Interviewer: The target is a leucine-rich repeat domain-containing protein from *Anaerobutyricum hallii*, possibly one domain of it, and the binder is a 67-residue minibinder.
Target sequence: MDNDVEENISSNLQCWEIDRTTVTQLVVPEGVTKIGSHAFWGCQKLKSLTIPEGVESIGDGAFDDCRCLTSLNIGKGVDSIGNGAFSFCTSLKSLVIPEGVESIGFSAFYNCNKLTSLIIPKSVTAIGHEAFLYCPKKCDIQIAKTKMQVLTMGFYPWGIKNGAVIHCIDGDLIVGKLAVNRTEQF
Starting binder, the first template: MTKKEKVKELYEKVFEGNEQKAEFYFQRFIFIKGDKSITKEEAKERLKESLKGVENPDEFIEKVLNV

The predicted pose of the binder on its target:
């Protein structure tokens, strides 16, 4: 029997006694409202994750170092994604943040270095520093906000590389372009 | 001062000016160090990934591991 329970207990009681070295698919059980801090840290073989609508928050580092994660479904009930919640998810290629998410924490998607598609809905009002640091420059980034709304959000550009294109509702924003627009558009 | 507190101070120094970054990578250090399912070399590699842009990351890693 694999005895990874001790490691999960030492990191967080929200781990649900799964074997971090073998689990390949996780559907968070119905009735769970909060995924705890580091609950599924280092699930090295986790490829598919479903977070149902009843989950309201994803804790800090909850899926940190889930390096094989390729299929991520975040339920519409989630309003907060914690600091580093999906950091080092190095196989993640596509990310849709569902409507209803209000905050994305510091480094939440740090080093998701294969991400090619990112959709951020209107409901997101706070994105932490370096939330997308080391995500690829060529990532297709769509944000359901105006360019001015994006430029005035705290910690912009959240680690998104200079030269990256963000598709806003009123046109494209090129990261690292001089901030001439701060006074011009008012 | 505990070993954890000493390590936390080291992260605060290396990421001076960014308290959230220092706290995040300090917590990541705690979880990586406690992970018995990975080798010592795998642990060092993952700790090094947190130090992109830091001067002399191998020296820092040795310092925090020997507190």
């Amino acid at each position: 029997m694999d005895n990874d329970v001790e490691e999960n207990i030492s990191s967080n009681l929200q781990c649900w006694e799964i074997d971090r070295t073998t689990v390949t698919q996780l559907v968070v059980p119905e009735g769970v409202t909060k995924i705890g801090s580091h609950a599924f840290w280092g699930c090295q073989k986790l490829k598919s994750l479903t977070i149902p609508e009843g989950v309201e928050s994803i804790g800090d580092g909850a899926f940190d170092d889930c390096r094989c994660l390729t299929s991520l479904n975040i339920g519409k009930g989630v309003d907060s994604i914690g600091n580093g919640a999906f950091s080092f998810c190095t196989s993640l290629k596509s990310l849709v943040i569902p409507e209803g998410v209000e905050s994305i924490g510091f480094s939440a998607f740090y080093n998701c270095n294969k991400l090619t598609s990112l959709i951020i809905p209107k409901s997101v009002t706070a994105i932490g520093h370096e939330a997308f640091l080391y995500c690829p420059k060529k990532c297709d980034i769509q944000i359901a906000k105006t360019k001015m709304q994006v430029l005035t959000m705290g910690f912009y550009p959240w680690g998104i590389k200079n030269g990256a294109v963000i598709h806003c509702i009123d046109g494209d924003l090129i990261v690292g372009k001089l901030a001439v627009n701060r006074t011009e558009q008012f | 001062m505990t070993k954890k507190e000493k390590v936390k101070e080291l992260y605060e120094k290396v990421f001076e000016g960014n308290e959230q970054k220092a706290e995040f990578y300090f917590q990541r250090f705690i979880f990586i160090k406690g992970d018995k399912s990975i080798t010592k070399e795998e642990a060092k590699e993952r700790l090094k990934e947190s130090l992109k842009g830091v001067e002399n990351p191998d020296e820092f890693i040795e310092k925090v591991l020997n507190v």
What does the site look like?

Designer: It is a loop-rich surface with three characters. Aromatic residues W41, F88, F106 and Y110 offer greasy contact, D64, D65 and R67 form a charged patch, and N111, E130 and Y134 add a more polar edge. The binder covers it with helix 2, helix 3 and nearby loops. The structures are modelled, and every effect on binding given here comes from a computed interface score, not from an experiment.

Interviewer: The first step pairs two substitutions, F24Q in helix 2 and D35H in the loop after it. How does the pair fare?

Designer: It is less likely to bind, by the model, so the template stays. In the template, the binder's F24 lies against the target's N83, G84 and F106, while D35 forms a salt bridge with the target's R20 and touches W41. Neither new side chain has a dependable modelled position. Swapping an aromatic for a polar amide probably costs greasy contact at F106, but the two changes can't be separated.

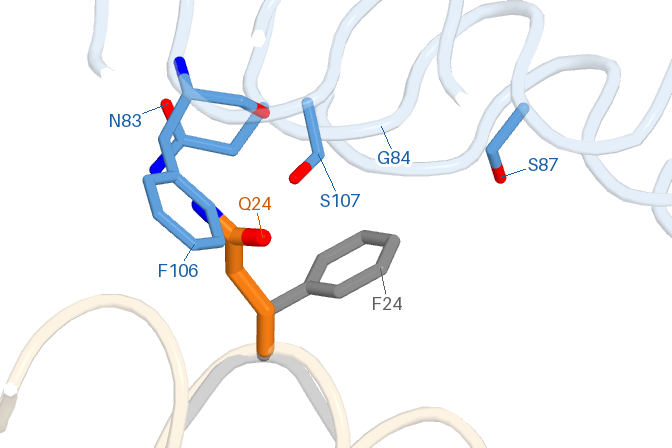
Close-up of F24Q laid onto the earlier pose, with the old side chain gray, the new one orange and the target's residues, including G84 and F106, blue. These views use one predicted model apiece and draw its polar contacts as dashes; the text goes by what most predictions agree on, which may be fewer bonds.

Interviewer: Now D35N alone. The side chain keeps its approximate size but loses its charge. What happens?

Designer: Predicted binding is essentially unchanged, and the template is kept. N35 still rests against the target's W41, but the salt bridge with the target's R20 is gone. That suggests the charge pair contributes little here.

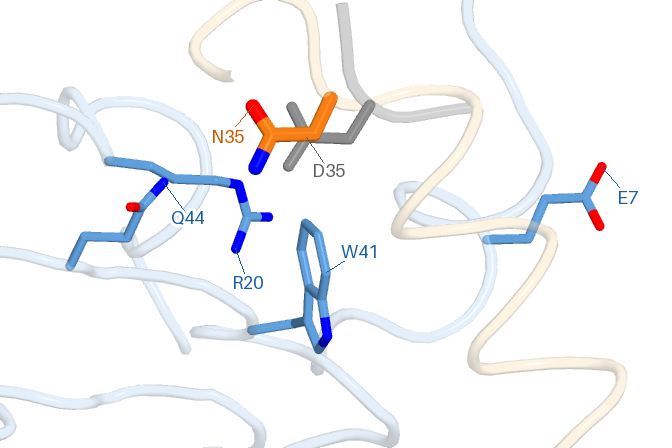
Close-up of D35N, with the target's R20 and W41 among the residues drawn.

Interviewer: K52W is next, in the loop following helix 3. Does a large aromatic suit that place?

Designer: By the model, this variant is less likely to bind, and it is not carried forward. K52 hydrogen-bonds to the target's N111 and lies along Y134. The model does not place W52 reliably, so its new contacts are unknown. Losing a charged, polar group beside N111 is a plausible reason.

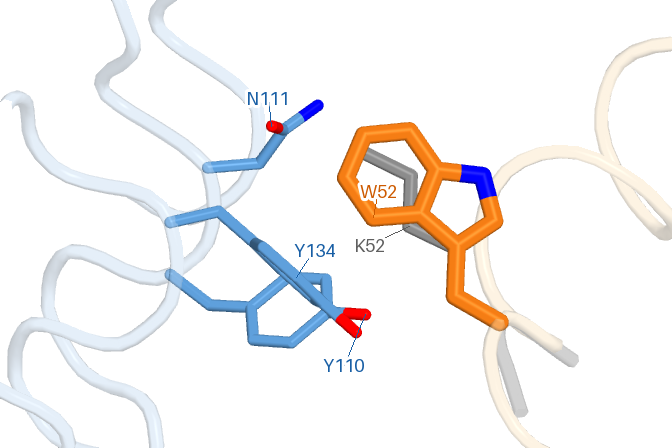
Close-up of K52W laid onto the earlier pose, with the target's Y110, N111 and Y134.

Interviewer: The following step combines K21R in helix 2 with K52L. One keeps its positive charge and the other loses it. What is the result?

Designer: The pair is predicted to destabilize the complex, so the template stands. K21 touches the target's F106 and forms a salt bridge with E130; K52 has the N111 and Y134 contacts just described. Neither replacement settles into a trustworthy position. Leucine can't replace lysine's hydrogen bond, which may matter, but K21R could also share the blame.

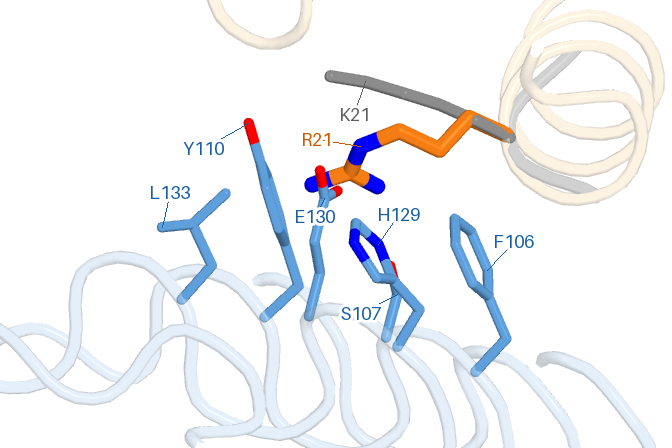
Close-up of K21R laid onto the earlier pose, with the target's F106 and E130 among the residues drawn.

Interviewer: Y25F removes a single hydroxyl from helix 2. Does the binder miss it?

Designer: No: predicted binding is improved, and Y25F enters the template. Y25 sits against the target's Y110; F25 keeps that contact and also reaches F88. A less polar ring plausibly suits these aromatic neighbors better. The binder's F24 loses its contact with N83, evidently a tolerable change.

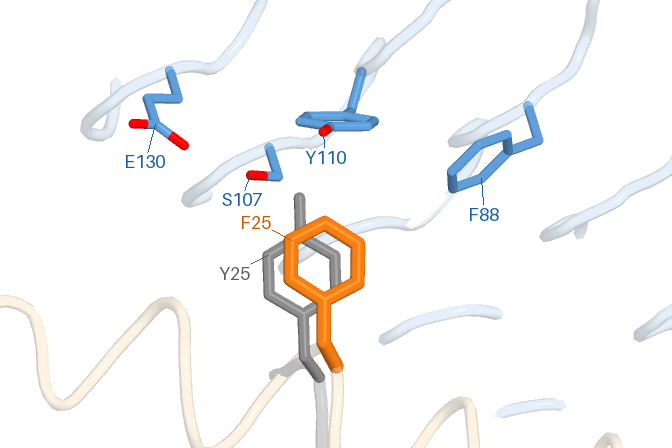
Close-up of Y25F, with the target's F88 and Y110 among the residues drawn.

Interviewer: Further along helix 2, F31M trades an aromatic ring for a flexible, still greasy chain. Is that a fair exchange?

Designer: It is more likely to bind, by the model, and becomes part of the template. Both F31 and M31 rest against the target's H38 and W41, so the listed contacts don't explain the gain. Methionine's flexibility may help it fit, but that is only an inference. Elsewhere, F24 loses its contact with the target's F106.

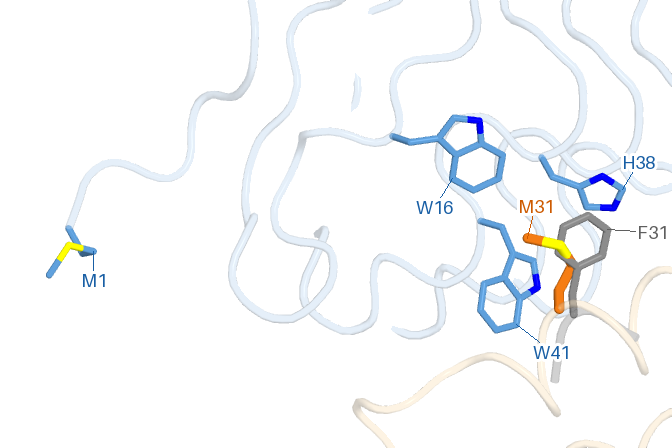
Close-up of F31M, with the target's H38 and W41 among the residues drawn.

Interviewer: Now to helix 3, with E49Q and S50T together. Glutamine is close to glutamate in size, but neutral. How much does that matter?

Designer: The pair is predicted to destabilize the complex strongly, and the template is unchanged. E49 forms a salt bridge with the target's R67 and touches F88, despite having the like-charged D65 nearby. Q49 keeps F88 but loses the salt bridge. T50 gains contact with F88, where S50 had almost none, while F25 loses its own. The missing charge is a likely cause, though S50T is not ruled out.

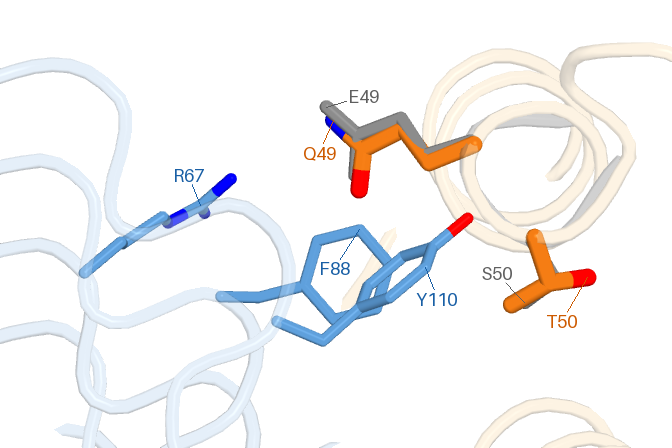
Close-up of E49Q and S50T, with the target's R67, F88 and Y110.

Interviewer: Another step includes E49Q, this time with F25L and R46H. What do the three do together?

Designer: Predicted binding is greatly reduced, so none is carried forward. F25 touches the target's F88 and Y110. R46, in helix 3, hydrogen-bonds to Q44 and forms a salt bridge with D65, although R67 is a like charge nearby. None of the three new side chains has a dependable position. The step disturbs both the aromatic and the charged contacts, and can't say which loss weighs most.

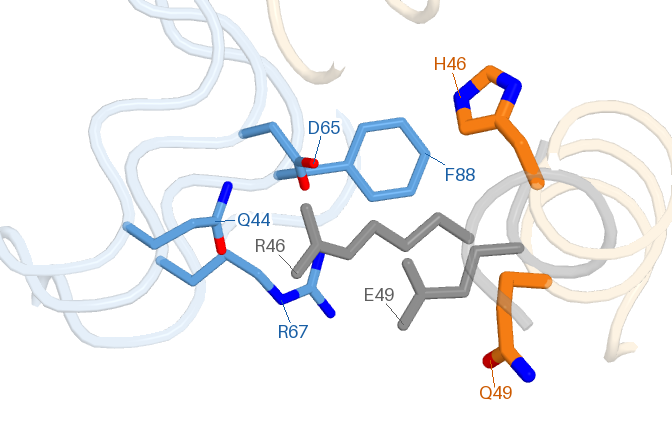
Close-up of E49Q and R46H laid onto the earlier pose, with the target's Q44, D65, R67 and F88.

Interviewer: Back to position 52, with K52R alone. Here the positive charge remains. Does that make a difference?

Designer: Predicted binding is unchanged, or nearly so, and the template keeps its lysine. R52 retains the contacts with the target's N111 and Y134, and its backbone also hydrogen-bonds to Y134. Similar charge and similar contacts fit a neutral result.

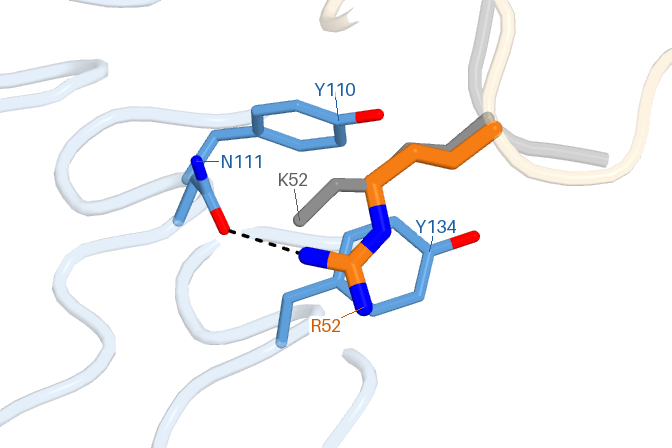
Close-up of K52R, with the target's Y110, N111 and Y134.

Interviewer: R46S tests helix 3 by itself, replacing a long charged side chain with a short neutral one. How does it do?

Designer: Far less likely to bind, by the model; the template stays put. R46 holds the target's Q44 through a hydrogen bond and D65 through a salt bridge. S46 only grazes D65 and R67. Because this is a single substitution, the large loss belongs to position 46, and serine's lack of length and charge is the likely reason.

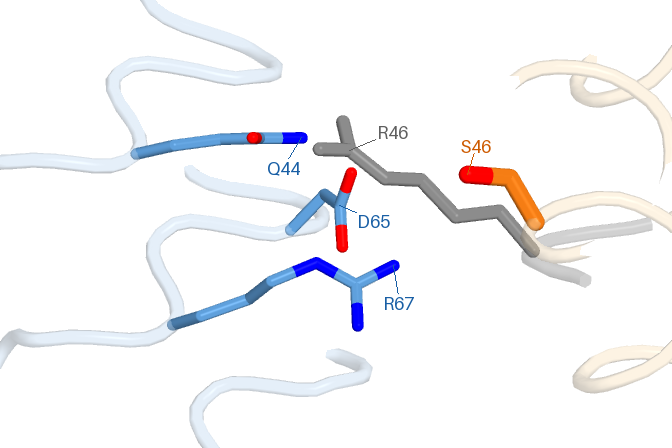
Close-up of R46S, with the target's Q44, D65 and R67.

Interviewer: Helix 2 then takes three substitutions at once: Q20N, F24L and I32F. What becomes of the complex?

Designer: It is predicted to be strongly destabilized, and the template is retained. Before the change, Q20 touches the target's F106, F24 lies against G84 and S87, and I32 meets W41. None of the replacements has a reliable modelled position. Three contact points change together, so the step shows that this face is sensitive without identifying the culprit.

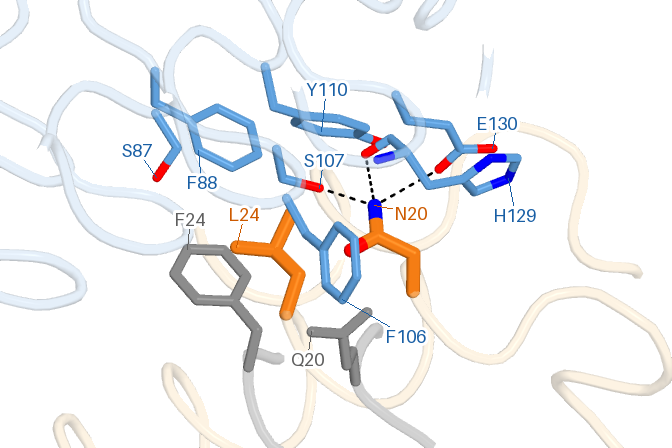
Close-up of Q20N and F24L, with the target's G84-side neighbors S87 and F88, and F106, among the residues drawn.

Interviewer: I38F and S50D come next, one in the loop after helix 2 and the other in helix 3. Neither original residue has much contact. Can they matter?

Designer: Together they are predicted to stabilize the complex, and both join the template. I38 has no steady target contact, whereas F38 lies against the target's W41 and Q44. D50 only grazes F88, much as S50 did. Added aromatic contact at W41 is a reasonable explanation, but the pair isn't separated. F24 also regains F106, while E49 loses F88 and keeps its salt bridge with R67.

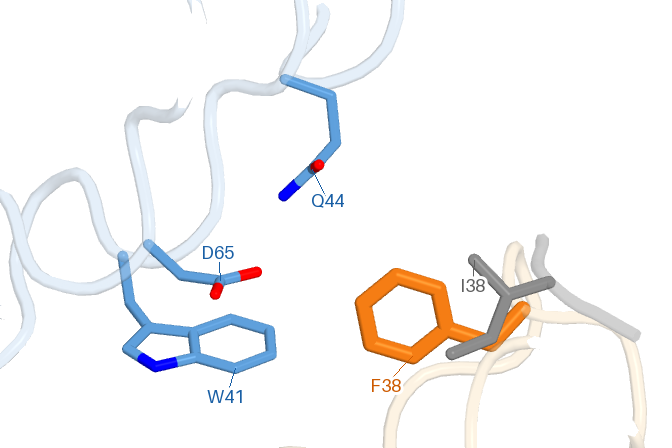
Close-up of I38F, with the target's W41, Q44 and D65.

Interviewer: E49M returns to position 49 with a greasy side chain, alone. Can contact with F88 replace charge?

Designer: Apparently not: predicted binding falls sharply, and E49 remains in the template. M49 does touch the target's F88, but the salt bridge with R67 disappears. The binder's R28 also loses its salt bridge with D65, and R46 its hydrogen bond to Q44. Losing the negative charge opposite R67 probably matters more than gaining greasy contact.

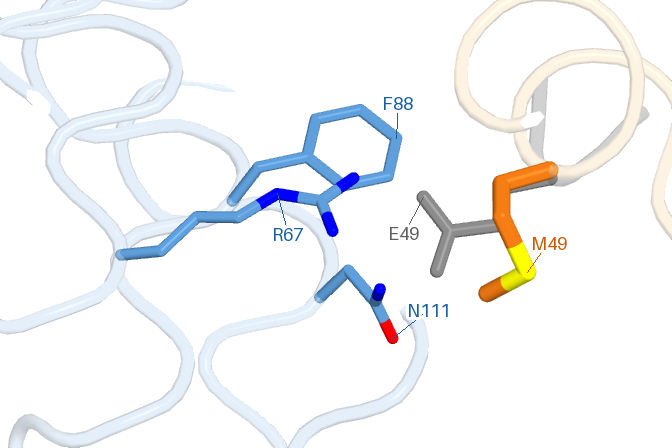
Close-up of E49M, with the target's R67, F88 and N111.

Interviewer: The next step joins F25W and G34H in helix 2 with D50E in helix 3. Is there room for these larger side chains?

Designer: The prediction is much weaker binding, so the template is unchanged. F25 touches the target's F88 and Y110, D50 just reaches F88, and G34 has no steady contact. The model places none of the new side chains dependably. Tryptophan's extra bulk at position 25 may be a problem, but G34H or D50E could be responsible too.

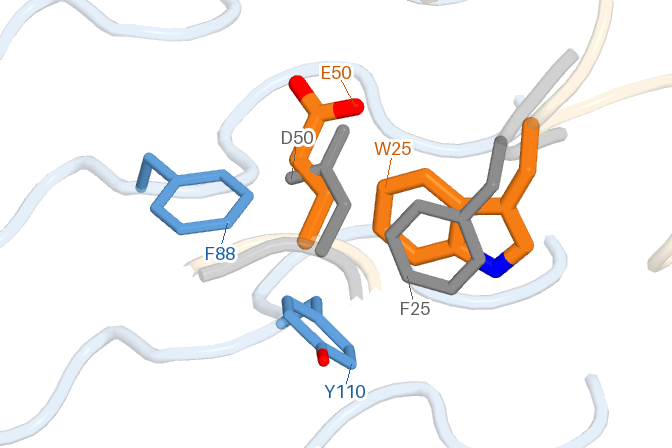
Close-up of F25W and D50E, with the target's F88 and Y110.

Interviewer: Now D35S, F38L and K52R together. The first two shrink side chains near W41, and the third has appeared alone before. What does the combination do?

Designer: It is more likely to bind, by the model, and all three enter the template. S35 and L38 have only slight contact with the target's W41, and F38's contact with Q44 is gone. R52 keeps Y134 but not the hydrogen bond to N111. Meanwhile S37 reaches T21 and E49 regains F88, though F25 loses F88. These mixed changes don't clearly explain the gain. K52R was neutral alone on an earlier template, so it is no obvious source, but nothing here isolates the credit.

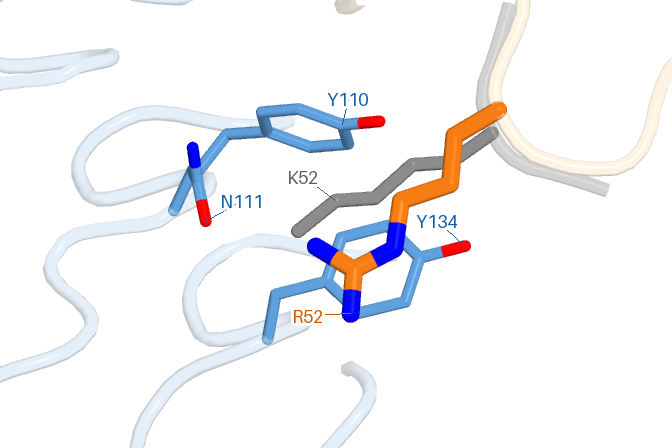
Close-up of K52R, with the target's Y110, N111 and Y134.

Interviewer: Which design is the overall best, and how does it compare with the start?

Designer: It is this last template, carrying Y25F, F31M, D35S, I38L, S50D and K52R relative to the start. Its predicted binding is far better than the starting design's, and its modelled interface is confident.
Final binder: MTKKEKVKELYEKVFEGNEQKAEFFFQRFIMIKGSKSLTKEEAKERLKEDLRGVENPDEFIEKVLNV

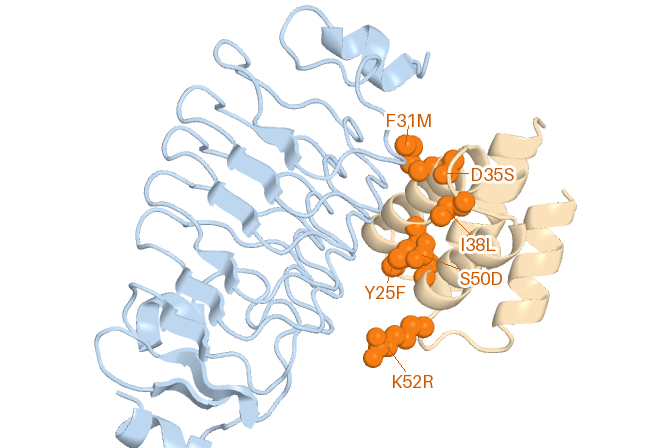
The whole final complex, with the target pale blue, the binder pale orange and the side chains that differ from the start shown as orange spheres.

Interviewer: What, then, does this target want from a binder?

Designer: The predictions favor charge in helix 3 above all. Position 46 wants a long, positive arginine for the target's D65 and Q44, and position 49 a negative glutamate for R67. Serine at 46 and methionine at 49 each cost a great deal alone, and both steps with glutamine at 49 also do badly.

On helix 2, the predictions favor phenylalanine at 25, facing Y110, and methionine at 31, facing H38 and W41. Keeping phenylalanine at 24 looks prudent, as do Q20, K21 and I32, but their replacements were tested only in combinations.

The loops are more forgiving. Position 35 doesn't seem to need its acid, and 38 accepts phenylalanine or leucine within improved combinations. Position 52 takes lysine or arginine; tryptophan is unfavorable there, and leucine is doubtful. What to avoid, then, is giving up the charges facing D65 and R67 for greasy or neutral side chains, even when a contact with F88 survives.